# Designing a minibinder for a coffee germin-like protein

The target is a germin-like protein from Coffea arabica.

Target sequence: MNLNDYPCKNPSDATSDDFCYKGFMNDNKVFNIYGLSISQATANNFPGLNSLGISMIQAELLKGGVVRPHTHPRASELVVCTKGRILVGFVTTDSVFLYKILKPKMVFVIPQAMLHMVINVGKGNALLYAKLQQSKSRSLFNSTPSVPDAA

Starting binder sequence: MSLKEFFRKLLEEVESDDDSDDDDEDGVHPIPLTPDELEILELFIRRLMSSGNPSGFTLKELVKAFIKMQ

A model of the two together, with the target as the first chain:
């Protein structure tokens, strides 16, 4: 990622608003064909994250909705459920499947590069937040943390 | 635990009307997948993804089918 693609400020010009993200207060979510609406806080739209190697995702799933199986080759992921019931699982390189059904306030970690998915197993919409933390800066630019289809 | 047991547990969650505590233990056990079971899991995911905008009814029927398949 080229830093010229993201706004940078001199430290003396920084304000508290640079470090506060309001984008998860969205009222008009659009769901894809998998019943998923995803919103991301990345350096592109949240200047306080610039060069920190972290990002955050809000995902809402309709009943039966899914986050398709995918990987984050350069990041680990910490998932918290805040509404509903979600199945979160990953498959190791040794073909072991590990999962948990998360209820509100439960947290699940997905180690770097593990193939994982999320399924809403509840009766209504589910809401989760995830923090991604990059272990190497190079993968930021190869698969940008803001890929909309990934959780 | 086996992949068949995983699907049975998933069906219970989808059919359950309660948010109860009777599911505390079911997500923590590893499921070693045989090559055939990995294919079954992949097929399940493809079928779930190919249904378009999924519903709980569609998910329930799909899970039942995969239980019978095994």
């Amino acid at each position: 990622m080229n830093l010229n693609d993201y706004p940078c400020k001199n430290p003396s010009d920084a304000t508290s608003d640079d470090f506060c993200y309001k984008g998860f207060m969205n009222d008009n979510k659009v769901f894809n064909i998998y019943g998923l609406s995803i919103s991301q806080a990345t350096a592109n739209n949240f200047p306080g994250l610039n060069s920190l190697g972290i990002s955050m995702i809000q995902a809402e799933l309709l009943k039966g909705g899914v986050v398709r199986p995918h990987t984050h080759p350069r990041a680990s992921e910490l998932v918290v459920c805040t509404k509903g019931r979600i199945l979160v699982g990953f498959v190791t390189t040794d073909s072991v499947f590990l999962y948990k059904i998360l209820k509100p306030k439960m947290v699940f970690v997905i180690p770097q590069a593990m193939l994982h998915m999320v399924i809403n197993v509840g009766k209504g919409n589910a809401l989760l937040y995830a923090k991604l933390q990059q272990s190497k800066s190079r993968s930021l630019f190869n698969s940008t943390p803001s890929v909309p289809d990934a959780a | 635990m086996s992949l068949k047991e995983f699907f049975r547990k998933l069906l219970e969650e989808v059919e359950s009307d309660d948010d109860s505590d009777d599911d505390d233990e079911d997500g923590v056990h590893p499921i070693p997948l045989t090559p055939d079971e990995l294919e079954i899991l992949e097929l399940f995911i493809r079928r779930l993804m190919s249904s378009g905008n999924p519903s709980g009814f569609t998910l329930k029927e799909l899970v039942k089918a995969f239980i019978k398949m095994q």

Every structure and every verdict on binding here comes from computation, not from experiment.

## The binder's strand and helices

What does I31V, in the binder's strand, do to the starting design? The mutant comes out ahead in the prediction and becomes the best design so far. The start has no reliable placement on the target, whereas V31 makes a backbone hydrogen bond with target F97 and rests against F97 and Y99. Valine suits strands as isoleucine does, and its smaller size may fit this aromatic surface better.

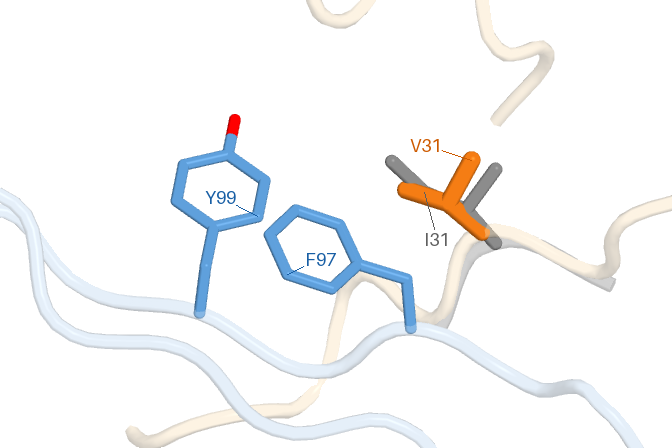
Binder replacement I31V beside target F97 and Y99, with the old side chain gray, the new one orange and target residues blue. Each close-up shows one of several predicted models, with close polar atoms joined by dashes; only those that persist from model to model count as bonds in the text.

How do F6Y and E13K fare together in the first helix? They are predicted to be very harmful, and the binder loses its defined position. F6 had nestled against target L87, F97 and Y99, while E13 formed a salt bridge with target R85. Burying a hydroxyl or placing lysine near arginine could each be costly, but the pair cannot be separated.

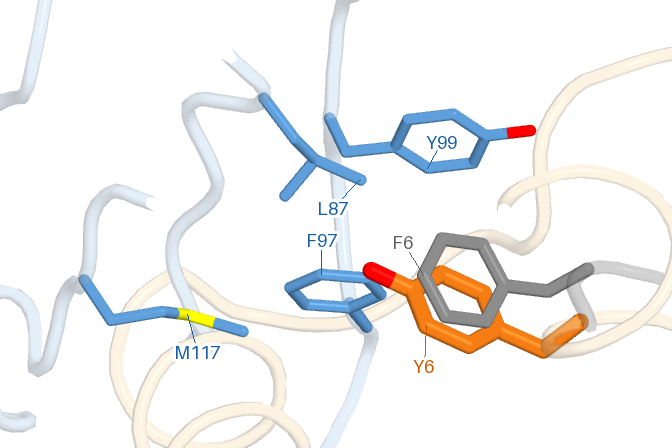
F6Y with target L87, F97, Y99 and M117.

Does L59I matter in the third helix? It comes out behind in the prediction, with no dependable docking. L59 only grazes target N120 and V121, so contacts explain little. Isoleucine branches close to the backbone, which may suit the helix less well.

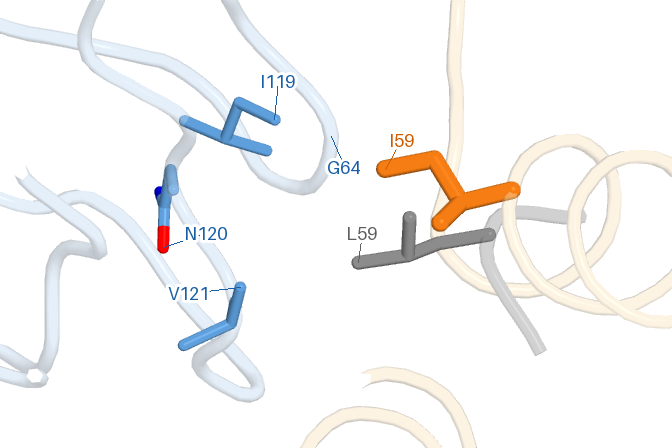
L59I with target G64, I119, N120 and V121.

What about P30R in the strand with I45M in the second helix? The pair is predicted to be helpful, and both replacements are kept. P30 only brushed the target, whereas R30 lies against its V96 and L98. M45 retains isoleucine's contacts with target P69 and M117 and also reaches L115. Nearby, binder H29 gains a backbone hydrogen bond with target Y99, and binder L33 meets target S95. Removing proline may regularize the strand, though neither replacement can claim the gain alone.

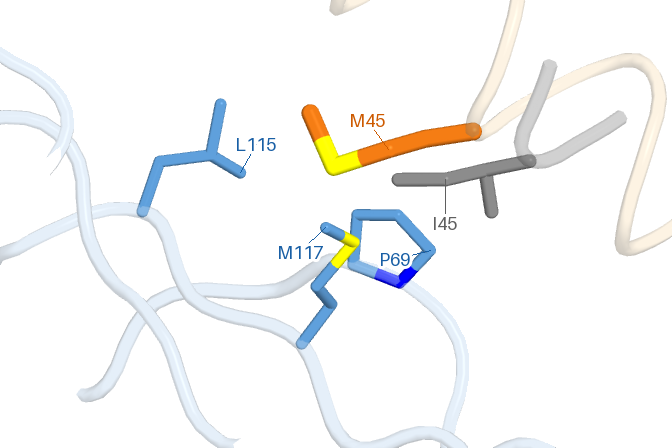
I45M with target P69, L115 and M117.

## The binder's loops

Does the acidic loop notice D24Q? The replacement is predicted to be harmless, but brings no gain and is set aside. Neither side chain holds a lasting contact with the target, so the charge seems dispensable in this design.

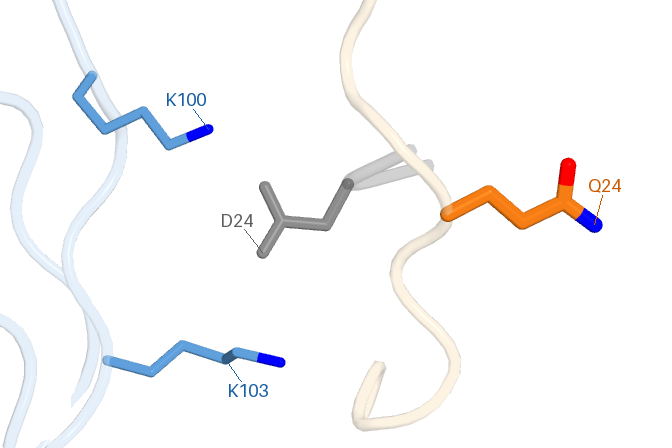
D24Q with target K100 and K103.

What happens with N53Q, in the loop after the second helix? The prediction is essentially level, so N53 stays. Asparagine skims target I33 and G64, and the longer glutamine skims only I33.

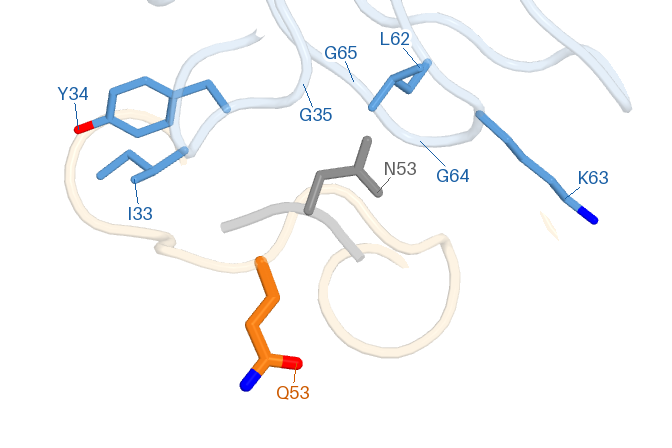
N53Q with target I33, Y34, G64 and their neighbors.

And N53W, a much bulkier choice? It too is predicted to be harmless, and is not kept. Tryptophan settles against target G64, and binder D19 gains a salt bridge with target R85, yet these additions bring no clear advantage.

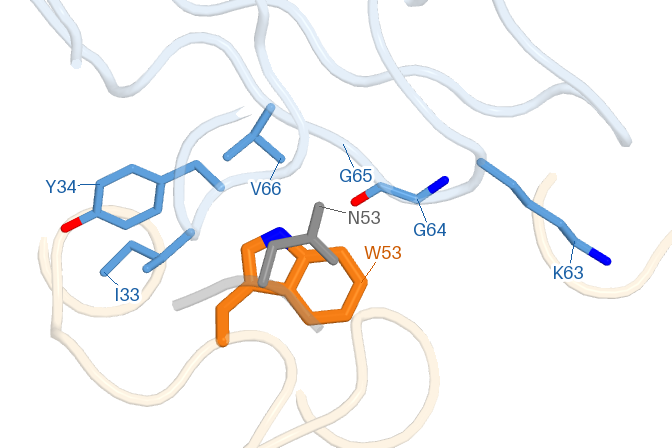
N53W with target I33, Y34, G64 and their neighbors.

## The strand and its surroundings

How does the strand respond to V31A? The mutant comes out far behind in the prediction and has no settled binding mode. Alanine could still make the backbone bond to target F97, but offers little to cover F97 and Y99 and favors strands less. Since isoleucine also does worse than valine, this position seems to need a close fit.

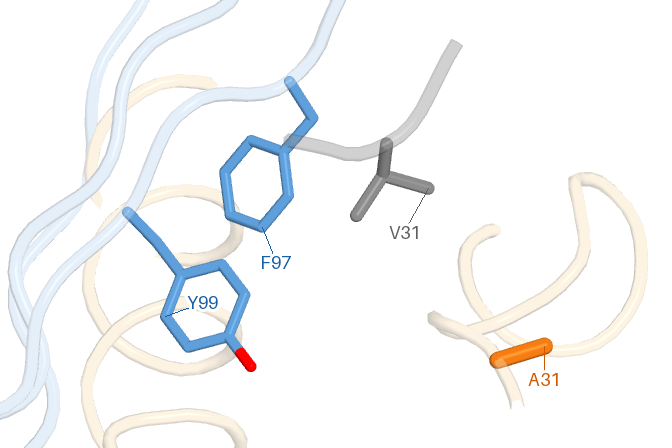
V31A with target F97 and Y99.

What follows from the loop replacements D19R and L33N? Together they are predicted to be very harmful, leaving the binder's placement uncertain. D19 had rested on target R85, where arginine might be repelled. L33 had covered target S95 and F97 and bonded to the S95 backbone, and polar asparagine probably suits that aromatic neighborhood poorly. Either replacement could be responsible.

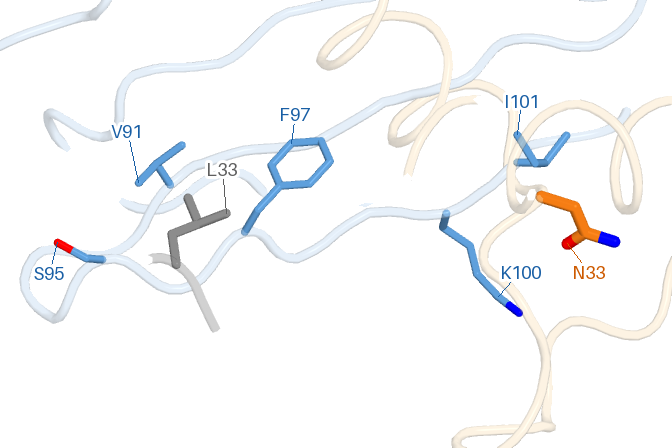
L33N with target V91, S95, F97, K100 and I101.

Does S16D, just past the first helix, make a difference? The predicted result barely moves, and S16 is retained. Its hydrogen bond with target K123, made through backbone, disappears, and aspartate finds no stable partner. That bond appears to contribute little.

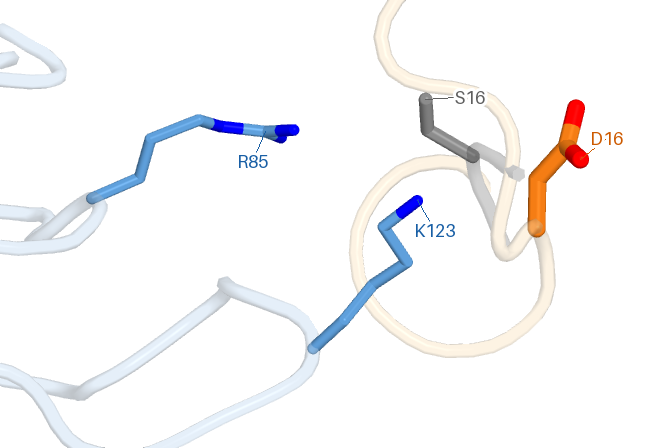
S16D with target R85 and K123.

## The helical faces and adjoining loops

What does M45L do in the second helix? It is predicted to be harmful. Leucine still touches target P69 and M117 but, like the original isoleucine, misses L115. This suggests that methionine's longer, flexible side chain is valuable for its reach.

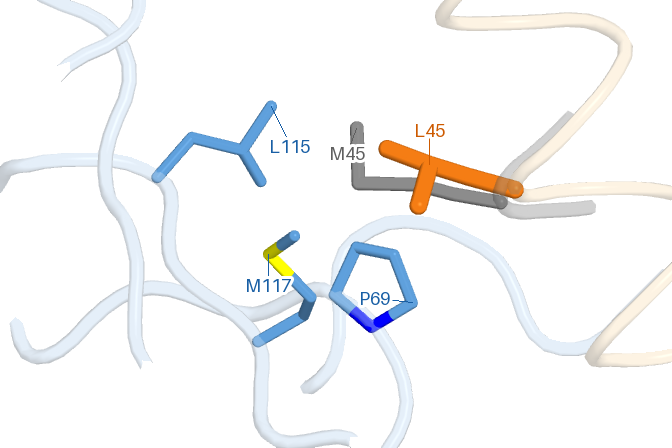
M45L with target P69, L115 and M117.

What if N53G removes a loop side chain altogether? The mutant finishes about even in the prediction and is left behind. Glycine lightly touches target I33, Y34, G35 and G64, while binder D19 picks up target K123. With glutamine, tryptophan and glycine all tolerated, position 53 seems indifferent to size.

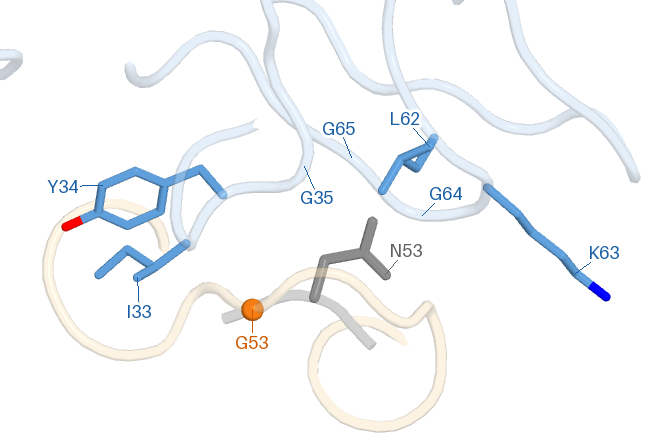
N53G with target I33, Y34, G35, G64 and their neighbors.

How does the first helix take K9Y? The replacement is predicted to be harmless, with no benefit, so K9 remains. Tyrosine leans on target Y99 and I101, where lysine merely brushed Y99. The contacts do not explain why this extra packing earns nothing.

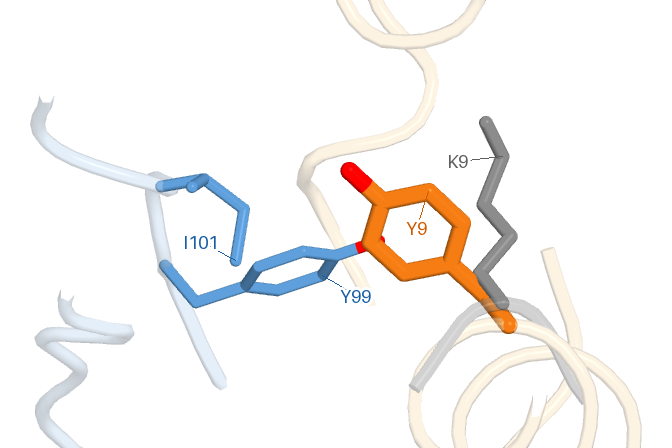
K9Y with target Y99 and I101.

What of V14D in that helix, combined with D19S in the following loop? The mutant falls far behind in the prediction and cannot be placed with confidence. V14 had a backbone-mediated hydrogen bond with target K123, and D19 lay against target R85. Aspartate may destabilize the helix, and serine removes a charge that complements R85, but their effects are entangled.

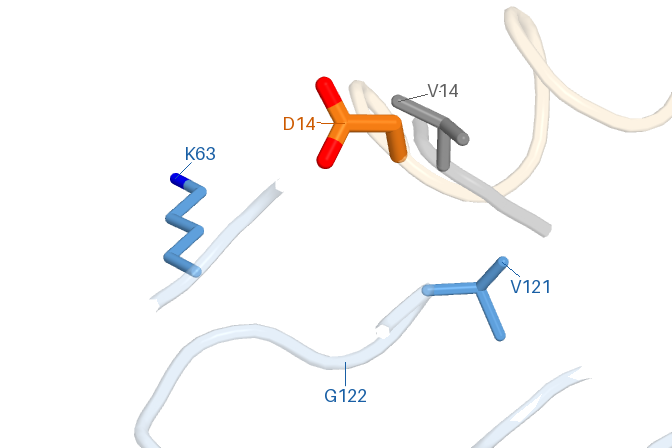
V14D with target K63, V121 and G122.

How does E13M, also in the first helix, turn out? It comes out ahead in the prediction and joins the best design so far. Methionine gives up the salt bridge with target R85 but keeps the contacts with I101 and V121, and binder F44 now meets target M117. A nonpolar side chain plausibly suits those greasy neighbors well enough to outweigh the lost charge pair.

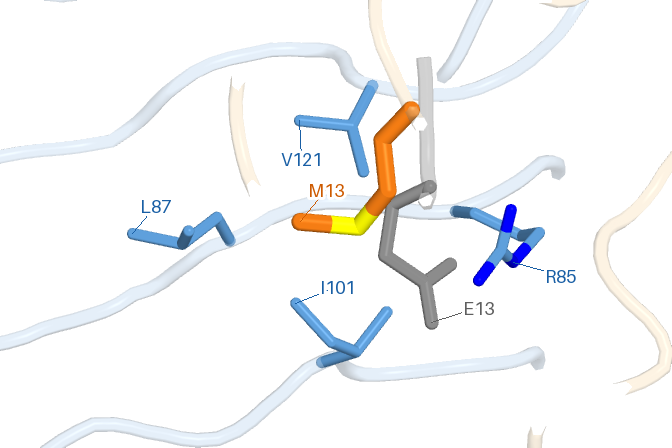
E13M with target R85, L87, I101 and V121.

Does the loop replacement P54L change anything? It is predicted to be harmless but no improvement, and is dropped. Proline only just reaches target I33, and leucine has no persistent contact, consistent with a position on the fringe.

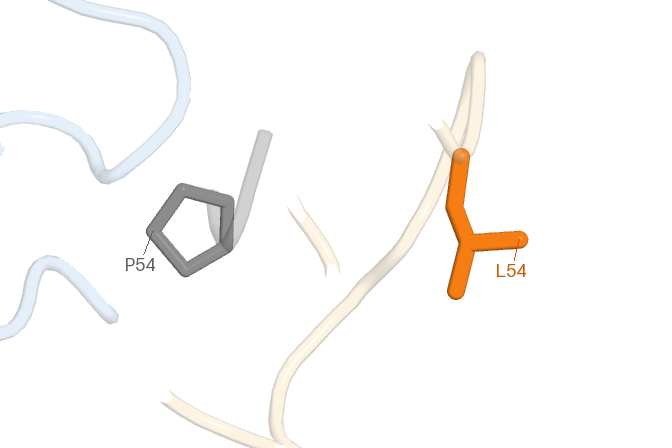
P54L, with no target residue near enough to be drawn.

## The strand and the acidic loop

What does H29V do at the start of the strand? It is predicted to be helpful and is carried forward. Valine keeps the backbone bond and packing with target Y99 but lets go of K100. In the adjoining loop, binder D24 gains salt bridges with target R85 and K103, and binder E25 gains a hydrogen bond with K100. Farther away, binder M49 loses its contacts with target Y34 and R68. Valine's preference for strands may steady the pairing and help position the acidic loop.

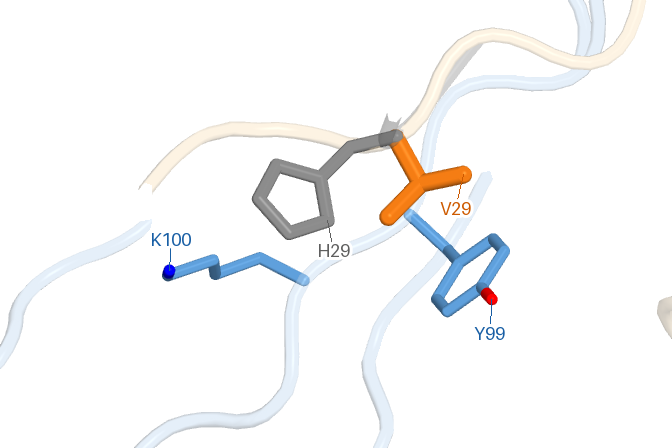
H29V with target Y99 and K100.

And how does D19Y fare in that loop? The prediction shows little change, so D19 stays. Tyrosine still lies against target R85 but loses the salt bridge and the contact with K123. Binder D21 gains contact with R85, while binder G52 loses a hydrogen bond with target Y34. A negative charge at position 19 therefore seems optional.

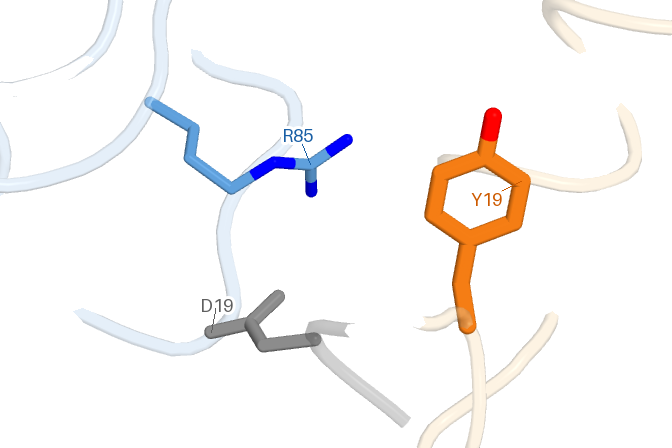
D19Y with target R85.

## The whole interface

The best design overall carries E13M, H29V, P30R, I31V and I45M. It comes out far ahead of the start in the prediction, with a confidently modelled interface.

Final binder sequence: MSLKEFFRKLLEMVESDDDSDDDDEDGVVRVPLTPDELEILELFMRRLMSSGNPSGFTLKELVKAFIKMQ

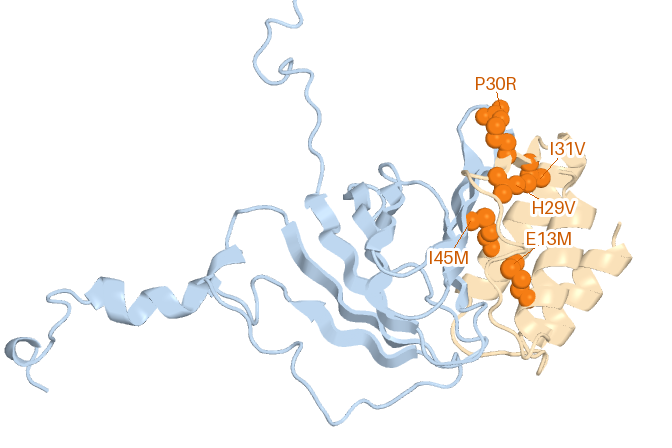
The final complex, with the target pale blue, the binder pale orange and side chains that differ from the start shown as orange spheres.

The predictions favor a binder that pairs its backbone with the target's strand, through binder V29, V31 and L33 bonding to target Y99, F97 and S95. Valine is the preferred residue among those tried at 29 and 31, with R30 lying across target V96 and L98.

Beside that strand, the models favor nonpolar side chains: binder F6 against target L87, F97, Y99 and M117, methionine at 13 against I101 and V121, and methionine at 45 reaching L115 and M117. The acidic loop complements target K63, R85 and K103, although individual charges can be spared, and binder positions 9, 16, 53 and 54 tolerate the replacements tried.

The predictions argue against alanine or isoleucine at binder position 31, leucine at 45 and isoleucine at 59. They also warn against the pairs F6Y with E13K, D19R with L33N, and V14D with D19S, each of which makes a hydrophobic position more polar while removing an acid near target R85.